Swapping side chains on a minibinder for a Venturia RNase III domain

The surface this binder covers has three parts: a helix near the target's N-terminus, the loop that follows it, and a helix near its C-terminus. The target is an RNase III domain-containing protein from Venturia, possibly just one domain of it. The 63-residue binder meets it with two helices and their connecting loop.

Target sequence: MTSQAKMIAEAERVLGHMFLNKDLIWEAIQAPGRTNERLALVGDAGLRLYLHQDSYKRGLTKGAASILHDQIANNSHLAEVGNAKQFSAFINKTFTHTGAIGEKAMAATVEAVIGAAYIDGEFEAMETVILCLGLH

Starting binder: VTLEEVRHAARILRIQIAQGLLGTRNYRRLRRKLRRMRREYRKGNGTDDVDDDDDEALRRAAQ

Structure prediction before any mutation:
């Protein structure tokens, strides 16, 4: 199994989603440098949709839902989740830096894997990943 | 389909079960995919141990 295939398999294990299009997850786990920024944009929107839908189901006010979203989806918390889930074990880092992954880059990777899941399997695949990351 | 691929899909299915996702369409899709992968692997390799252990473990975890 190639090094790329091993990193993808480890990401899938952490995320709880087996990607149909492996190019999506590979793009999402590229190290800092903007490679995953479009997927991160998708994931930011998708996580917001998930959290606000969940808040609606729970009957939260607009204000309470907004506060909860900001508490879950901020860069510091997303990076904390990515570090706790050991994203560094499957992020491809071989071409740019000495191995440390900054807070913004880690947060972007968390968003990018969510975005990749949405494109690969729509809302239910994205929901699986969000739940496996504990972002609820 | 390789044995590692079958085992990988089975591990992901177990993770979904542990997260309480048994009732989702995404779980059912993966469960069906795993059944197809096991059938394909058996036709090419002639072993039953992949099916019995993983299927039974998943069914027990689902109950």
């Amino acid at each position: 199994m190639t090094s790329q295939a091993k990193m993808i398999a480890e990401a899938e294990r952490v995320l709880g989603h087996m990607f149909l299009n492996k190019d999506l997850i590979w793009e999402a786990i590229q190290a800092p440098g903007r490679t995953n920024e479009r997927l991160a944009l998708v994931g930011d929107a998708g996580l917001r949709l998930y959290l606000h839908q969940d808040s609606y189901k729970r009957g939260l006010t607009k204000g309470a839902a907004s506060i909860l979203h900001d508490q879950i989806a901020n860069n510091s918390h997303l990076a904390e989740v990515g570090n706790a889930k050991q994203f560094s074990a499957f992020i491809n880092k071989t071409f740019t830096h000495t191995g440390a992954i900054g807070e913004k880059a880690m947060a972007a990777t968390v968003e990018a894997v969510i975005g990749a899941a949405y494109i690969d399997g729509e809302f239910e695949a994205m929901e699986t990943v969000i739940l496996c990351l504990g972002l609820h | 389909v390789t044995l590692e691929e079958v085992r990988h899909a089975a591990r992901i299915l177990r993770i979904q079960i542990a997260q309480g996702l048994l009732g989702t369409r995404n779980y059912r899709r993966l469960r069906r995919k795993l059944r197809r992968m096991r059938r394909e692997y058996r036709k090419g390799n002639g072993t039953d141990d992949v099916d019995d252990d993983d299927d039974e473990a998943l069914r027990r975890a689902a109950q």

Every structure here, and every gain, loss or tie, is a computed estimate rather than a measurement. Each round modifies the working design, meaning the best so far, and is compared with it. Swapped residues always belong to the binder.

Round 1. The swaps are E4->D and L21->F. E4, in the first helix, only grazes target M1, while L21, in the connecting loop, rests on target T128. The pair is predicted to bind more weakly and is dropped. D4 has no lasting contact. F21 spreads over target E127, T128 and L131, but binder Q16 loses its packing on T128, so the ring may be displacing a useful neighbor.

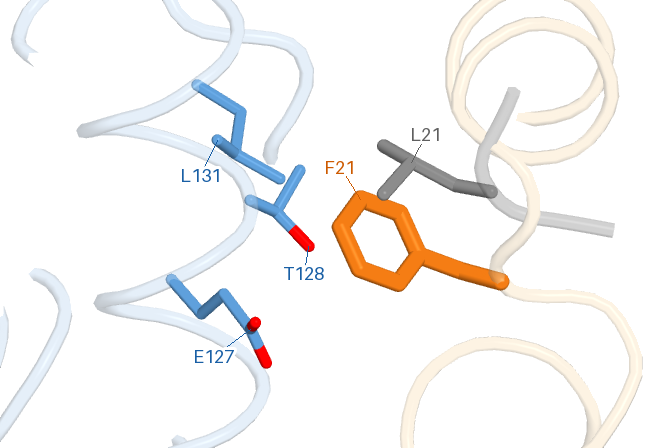
L21->F beside target E127, T128 and L131, with the old side chain gray, the new one orange and target residues blue. Each close-up shows one of several predicted models, with close polar atoms joined by dashes; a bond that most other predictions lack is treated as absent in the text.

Round 2. H8->N replaces a first-helix histidine that packs on target A9 and hydrogen bonds to target E12. The calculation disfavors it, so H8 stays. N8 keeps both interactions and adds a hydrogen bond to target R13, so the contacts don't explain the loss. Perhaps the ring covers this surface better than a small amide.

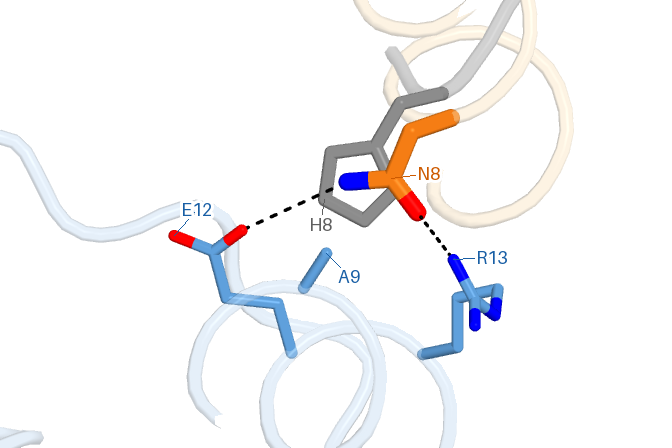
H8->N with target A9, E12 and R13.

Round 3. N26->L alters a second-helix residue that hydrogen bonds to target T128 and meets target E124 through packing and a backbone hydrogen bond. The swap is predicted to be severely damaging and is discarded. No reliable bound arrangement emerges. A plausible reading is that leucine is too bulky this close to the target helix.

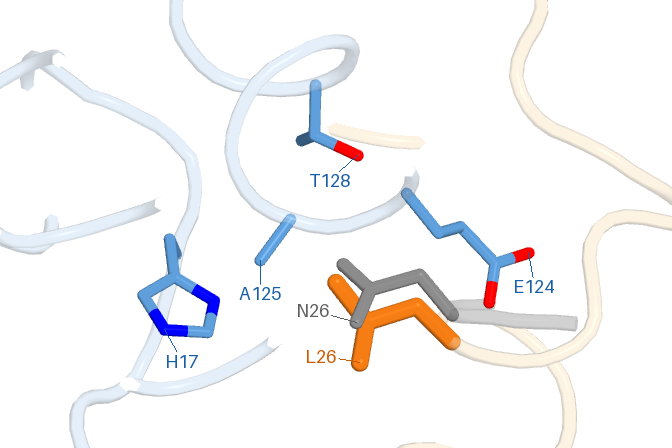
N26->L near target H17, E124, A125 and T128.

Round 4. H8->L and N26->K go in together, replacing the histidine on target A9 and E12 and the asparagine on target E124 and T128. This variant is predicted to bind far more weakly and is not kept. Its placement on the target is uncertain. Leucine cannot hydrogen bond to E12, and lysine may be too long for position 26, but their effects can't be separated.

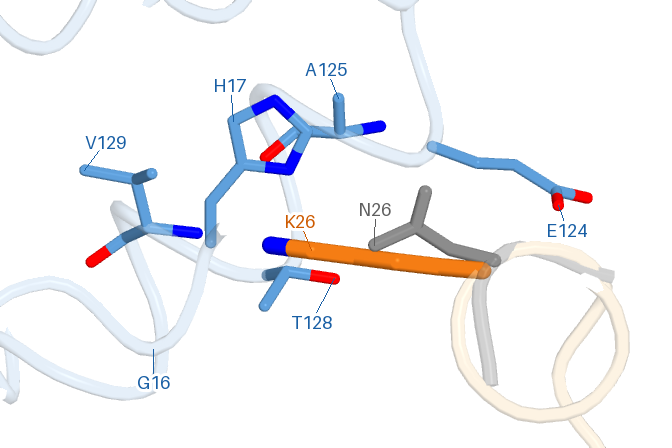
N26->K, laid onto the earlier design's pose, near target H17, E124, A125 and T128.

Round 5. Q19->N shortens a first-helix side chain that lies against target C132. It is predicted to improve binding and enters the working design. N19 still packs on C132, while binder I15 eases off target R13. No new contact accounts for the gain, though a shorter amide may settle here with less flexibility to lose.

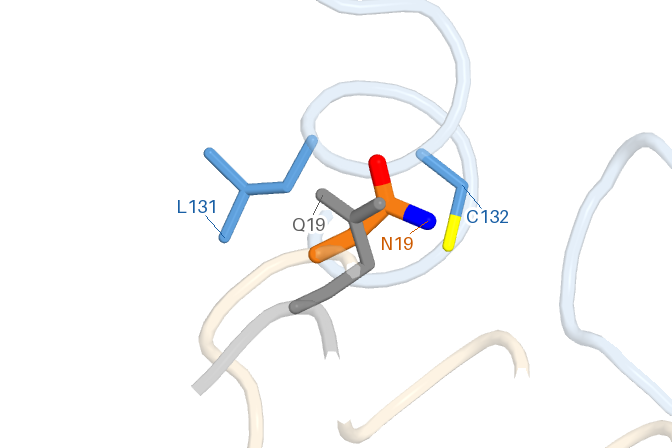
Q19->N beside target L131 and C132.

Round 6. Next come E4->P and Q16->F in the first helix. E4 brushes target M1, and Q16 hydrogen bonds to the backbone of target G16 while packing on target T128. The calculation strongly disfavors the combination, and both are left out. The complex cannot be modelled with confidence. Phenylalanine lacks the amide for that hydrogen bond and proline could disturb the helix, so either may contribute.

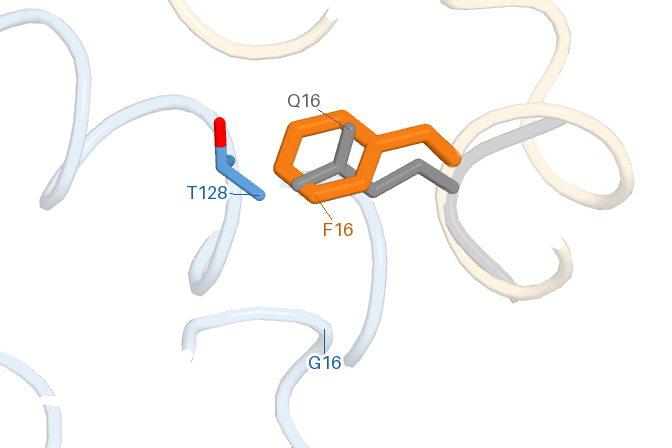
Q16->F, laid onto the earlier design's pose, with target G16 and T128.

Round 7. E4->K reverses the charge beside target M1, and N19->A trims the residue packed on target C132. Together they are predicted to diminish binding sharply, so the working design stands. K4 finds no steady partner and A19 hardly reaches C132. Alanine is probably too short, although the charge reversal could share the blame.

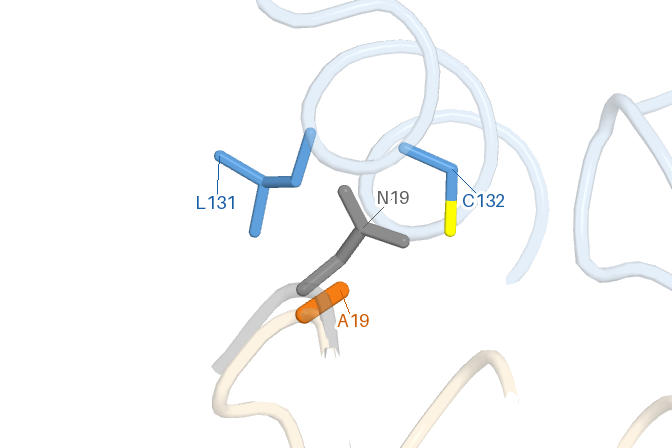
N19->A beside target L131 and C132.

Round 8. E4->P, at the fringe by target M1, is paired with I12->L, at a first-helix position lying on target E12, G16 and M18. The pair is predicted to impair binding and is set aside. P4 makes no stable contact, while L12 keeps those partners and adds target R13. Contacts alone don't explain the decline, which might stem from leucine's different branching or from the proline.

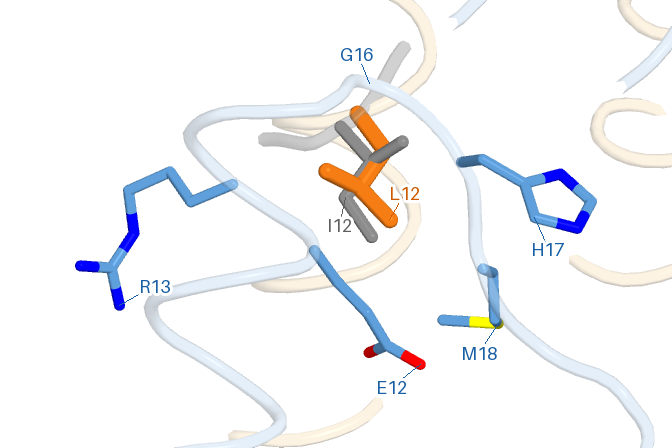
I12->L among target E12, R13, G16, H17 and M18.

Round 9. R25->Q removes the charge from a second-helix arginine that forms a salt bridge with target E124. The variant is predicted to bind much more weakly, so R25 remains. Q25 scarcely touches E124. With only one swap involved, this is good evidence that the long, positive side chain matters opposite that glutamate.

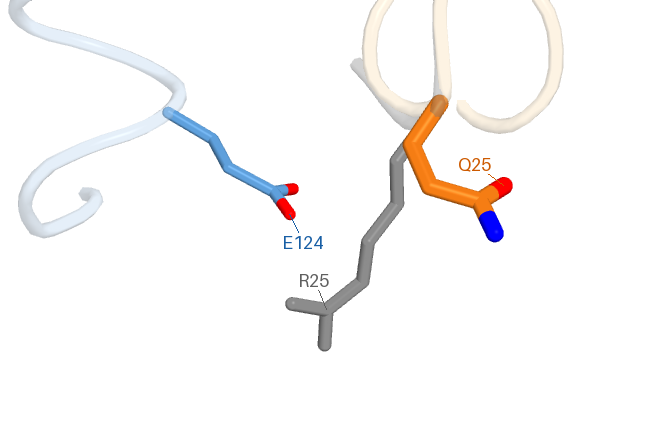
R25->Q facing target E124.

Round 10. The swaps are R11->E and Q16->M. R11, in the first helix, packs on target R13 despite their like charges, and Q16 holds the target's G16 backbone and T128. The combination is predicted to be highly damaging and is not carried forward. E11 packs on R13 without a salt bridge, M16 only skims G16 and T128, and binder L21 slips off target L131. Losing the glutamine's hydrogen bond is a likely cause, though it isn't tested alone.

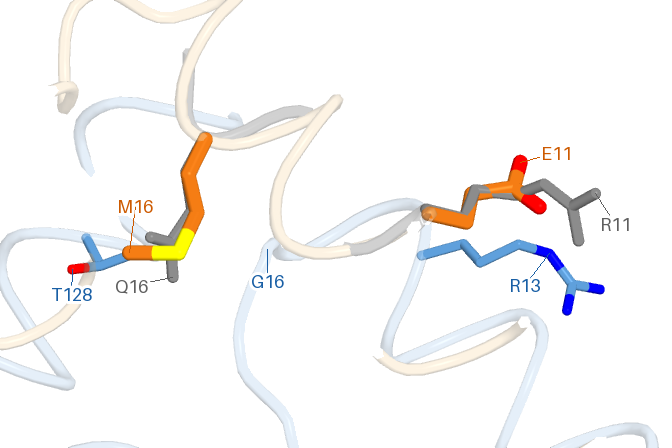
R11->E and Q16->M with target R13, G16 and T128.

Round 11. N26->A cuts back the side chain that hydrogen bonds to target T128. This is predicted to boost binding, and A26 joins N19 in the working design. The alanine packs on target E124 and hydrogen bonds to it through the backbone, and binder R29 gains a salt bridge to E124. Given the leucine and lysine results, small size seems to count for more here than the bond to T128.

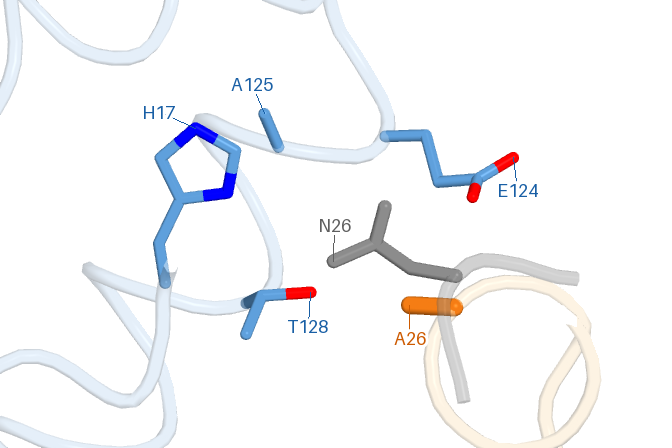
N26->A near target H17, E124, A125 and T128.

Round 12. H8->L and I15->W both change the first helix. H8 engages target A9 and E12, while I15 lightly touches target R13, V14, G16 and C132. The pair is predicted to impair binding greatly and is dropped. There is no trustworthy pose to inspect. Tryptophan may be too large, but H8->L also featured in round 4's steep decline, so neither is singled out.

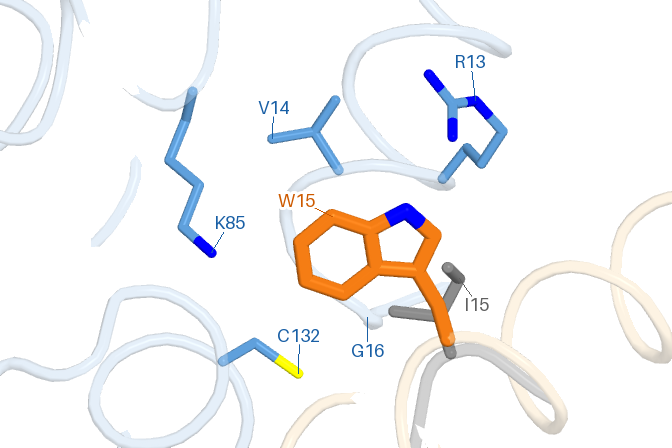
I15->W near target R13, V14, G16, K85 and C132.

Round 13. E4->D, now alone, shortens the acid that grazes target M1. It is predicted to be tolerated, with essentially no change, and E4 is retained. D4 again has no steady contact. That points to L21->F as the likelier problem in round 1, although the working design has changed since then.

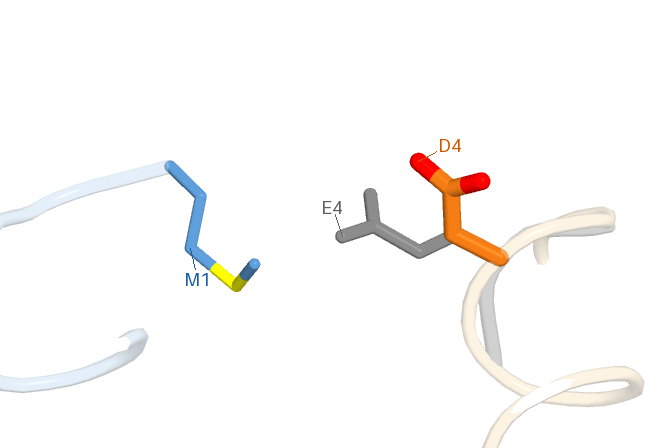
E4->D near target M1.

Round 14. R11->E is combined with K33->R. In the current working design R11 has no steady target contact, and K33, in the second helix, just brushes target M18 and L20. The variant is predicted to bind more tightly, and both swaps are kept. E11 forms a salt bridge with target R13. R33 packs on M18 and L20 and hydrogen bonds to the M18 backbone, despite the nearby positive charge of target K22. Elsewhere, binder H8 picks up M18 as binder I12 leaves it, and A26 loses its backbone hydrogen bond. Both swaps make chemical sense, but the credit can't be divided.

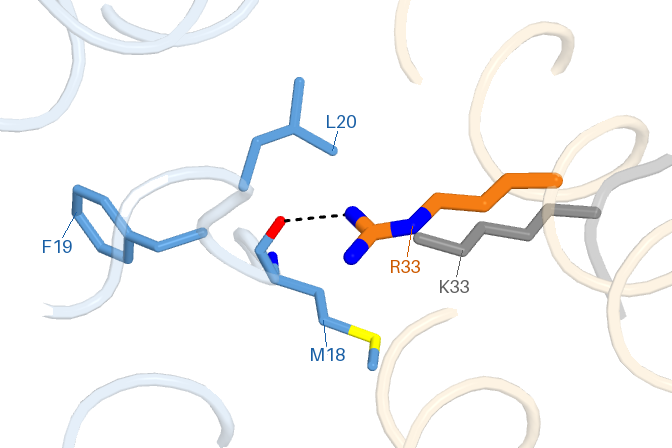
K33->R along target M18, F19 and L20.

Round 15. Q16->M and R33->M replace two side chains that hydrogen bond to the target's loop backbone, at G16 and M18 respectively. Q16 also packs on target T128, and R33 on target M18 and L20. The calculation disfavors the pair, so neither is adopted. Binder M16 packs only on G16, M33 makes little contact, and binder E11 loses its salt bridge. The likely lesson is that methionine offers length without the hydrogen bond donors this loop can use.

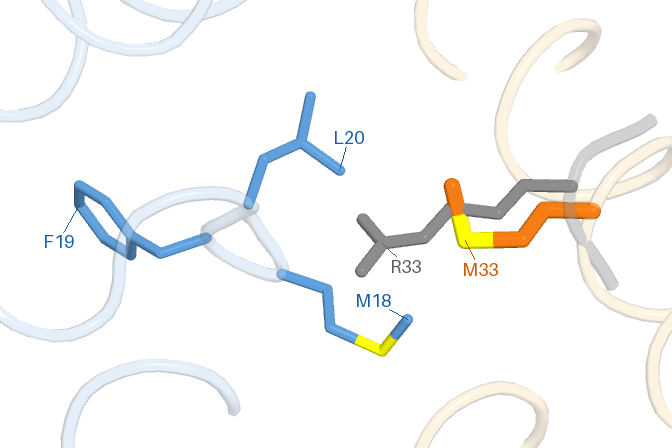
R33->M along target M18, F19 and L20.

Round 16. T47->S changes a loop residue with no steady target contact. Predicted binding is about the same, and T47 stays. S47 is equally uninvolved, as expected for a conservative swap away from the interface.

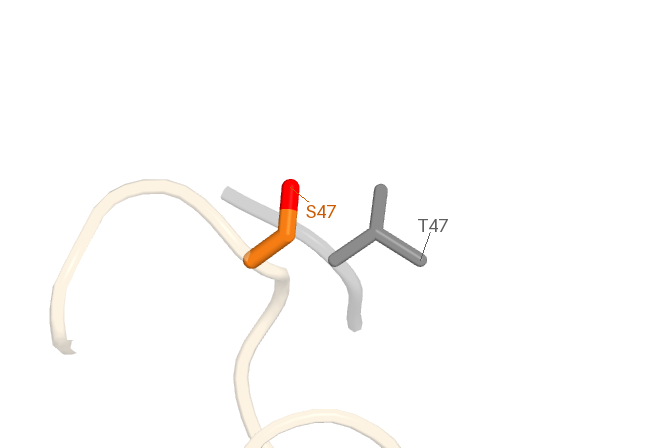
T47->S, with no target residue close enough to draw.

The best design overall comes from round 14 and carries R11->E, Q19->N, N26->A and K33->R. It is predicted to bind far more tightly than the starting binder, with a confidently modelled interface.

Final binder: VTLEEVRHAAEILRIQIANGLLGTRAYRRLRRRLRRMRREYRKGNGTDDVDDDDDEALRRAAQ

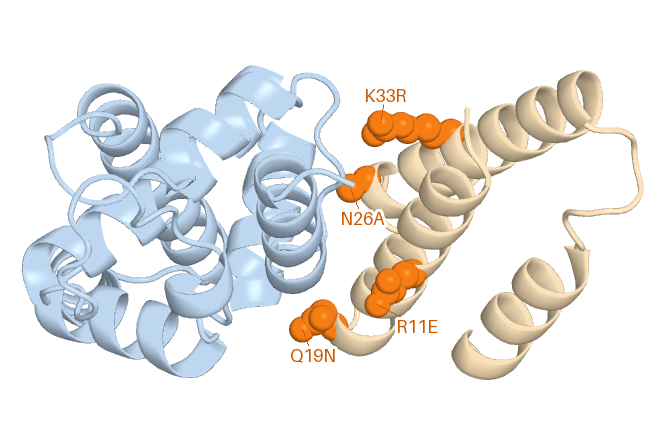
The final complex, with the target pale blue, the binder pale orange and side chains that differ from the start as orange spheres.

Against the target's C-terminal helix, the predictions favor a positive R25 opposite target E124, a small residue at binder position 26, and a short amide at position 19 on target C132. These have the clearest support, because each was tested by a single swap. Binder L21 covers target T128 and L131.

Along the target's loop, they favor hydrogen bond donors at binder positions 16 and 33, with binder A9, L30 and M37 packed around target M18 and I12 lying over target G16 and H17. At the N-terminal helix, they favor H8 against target A9 and E12 and, in company with R33, an acid at position 11 facing target R13.

Avoid bulk at binder position 26, neutralizing R25, and replacing H8 with asparagine. On the less certain evidence of paired swaps, also avoid hydrophobic replacements at 8, 16 and 33, large rings at 15 and 21, and alanine at 19. Extra contacts alone do not reliably improve predicted binding on this surface.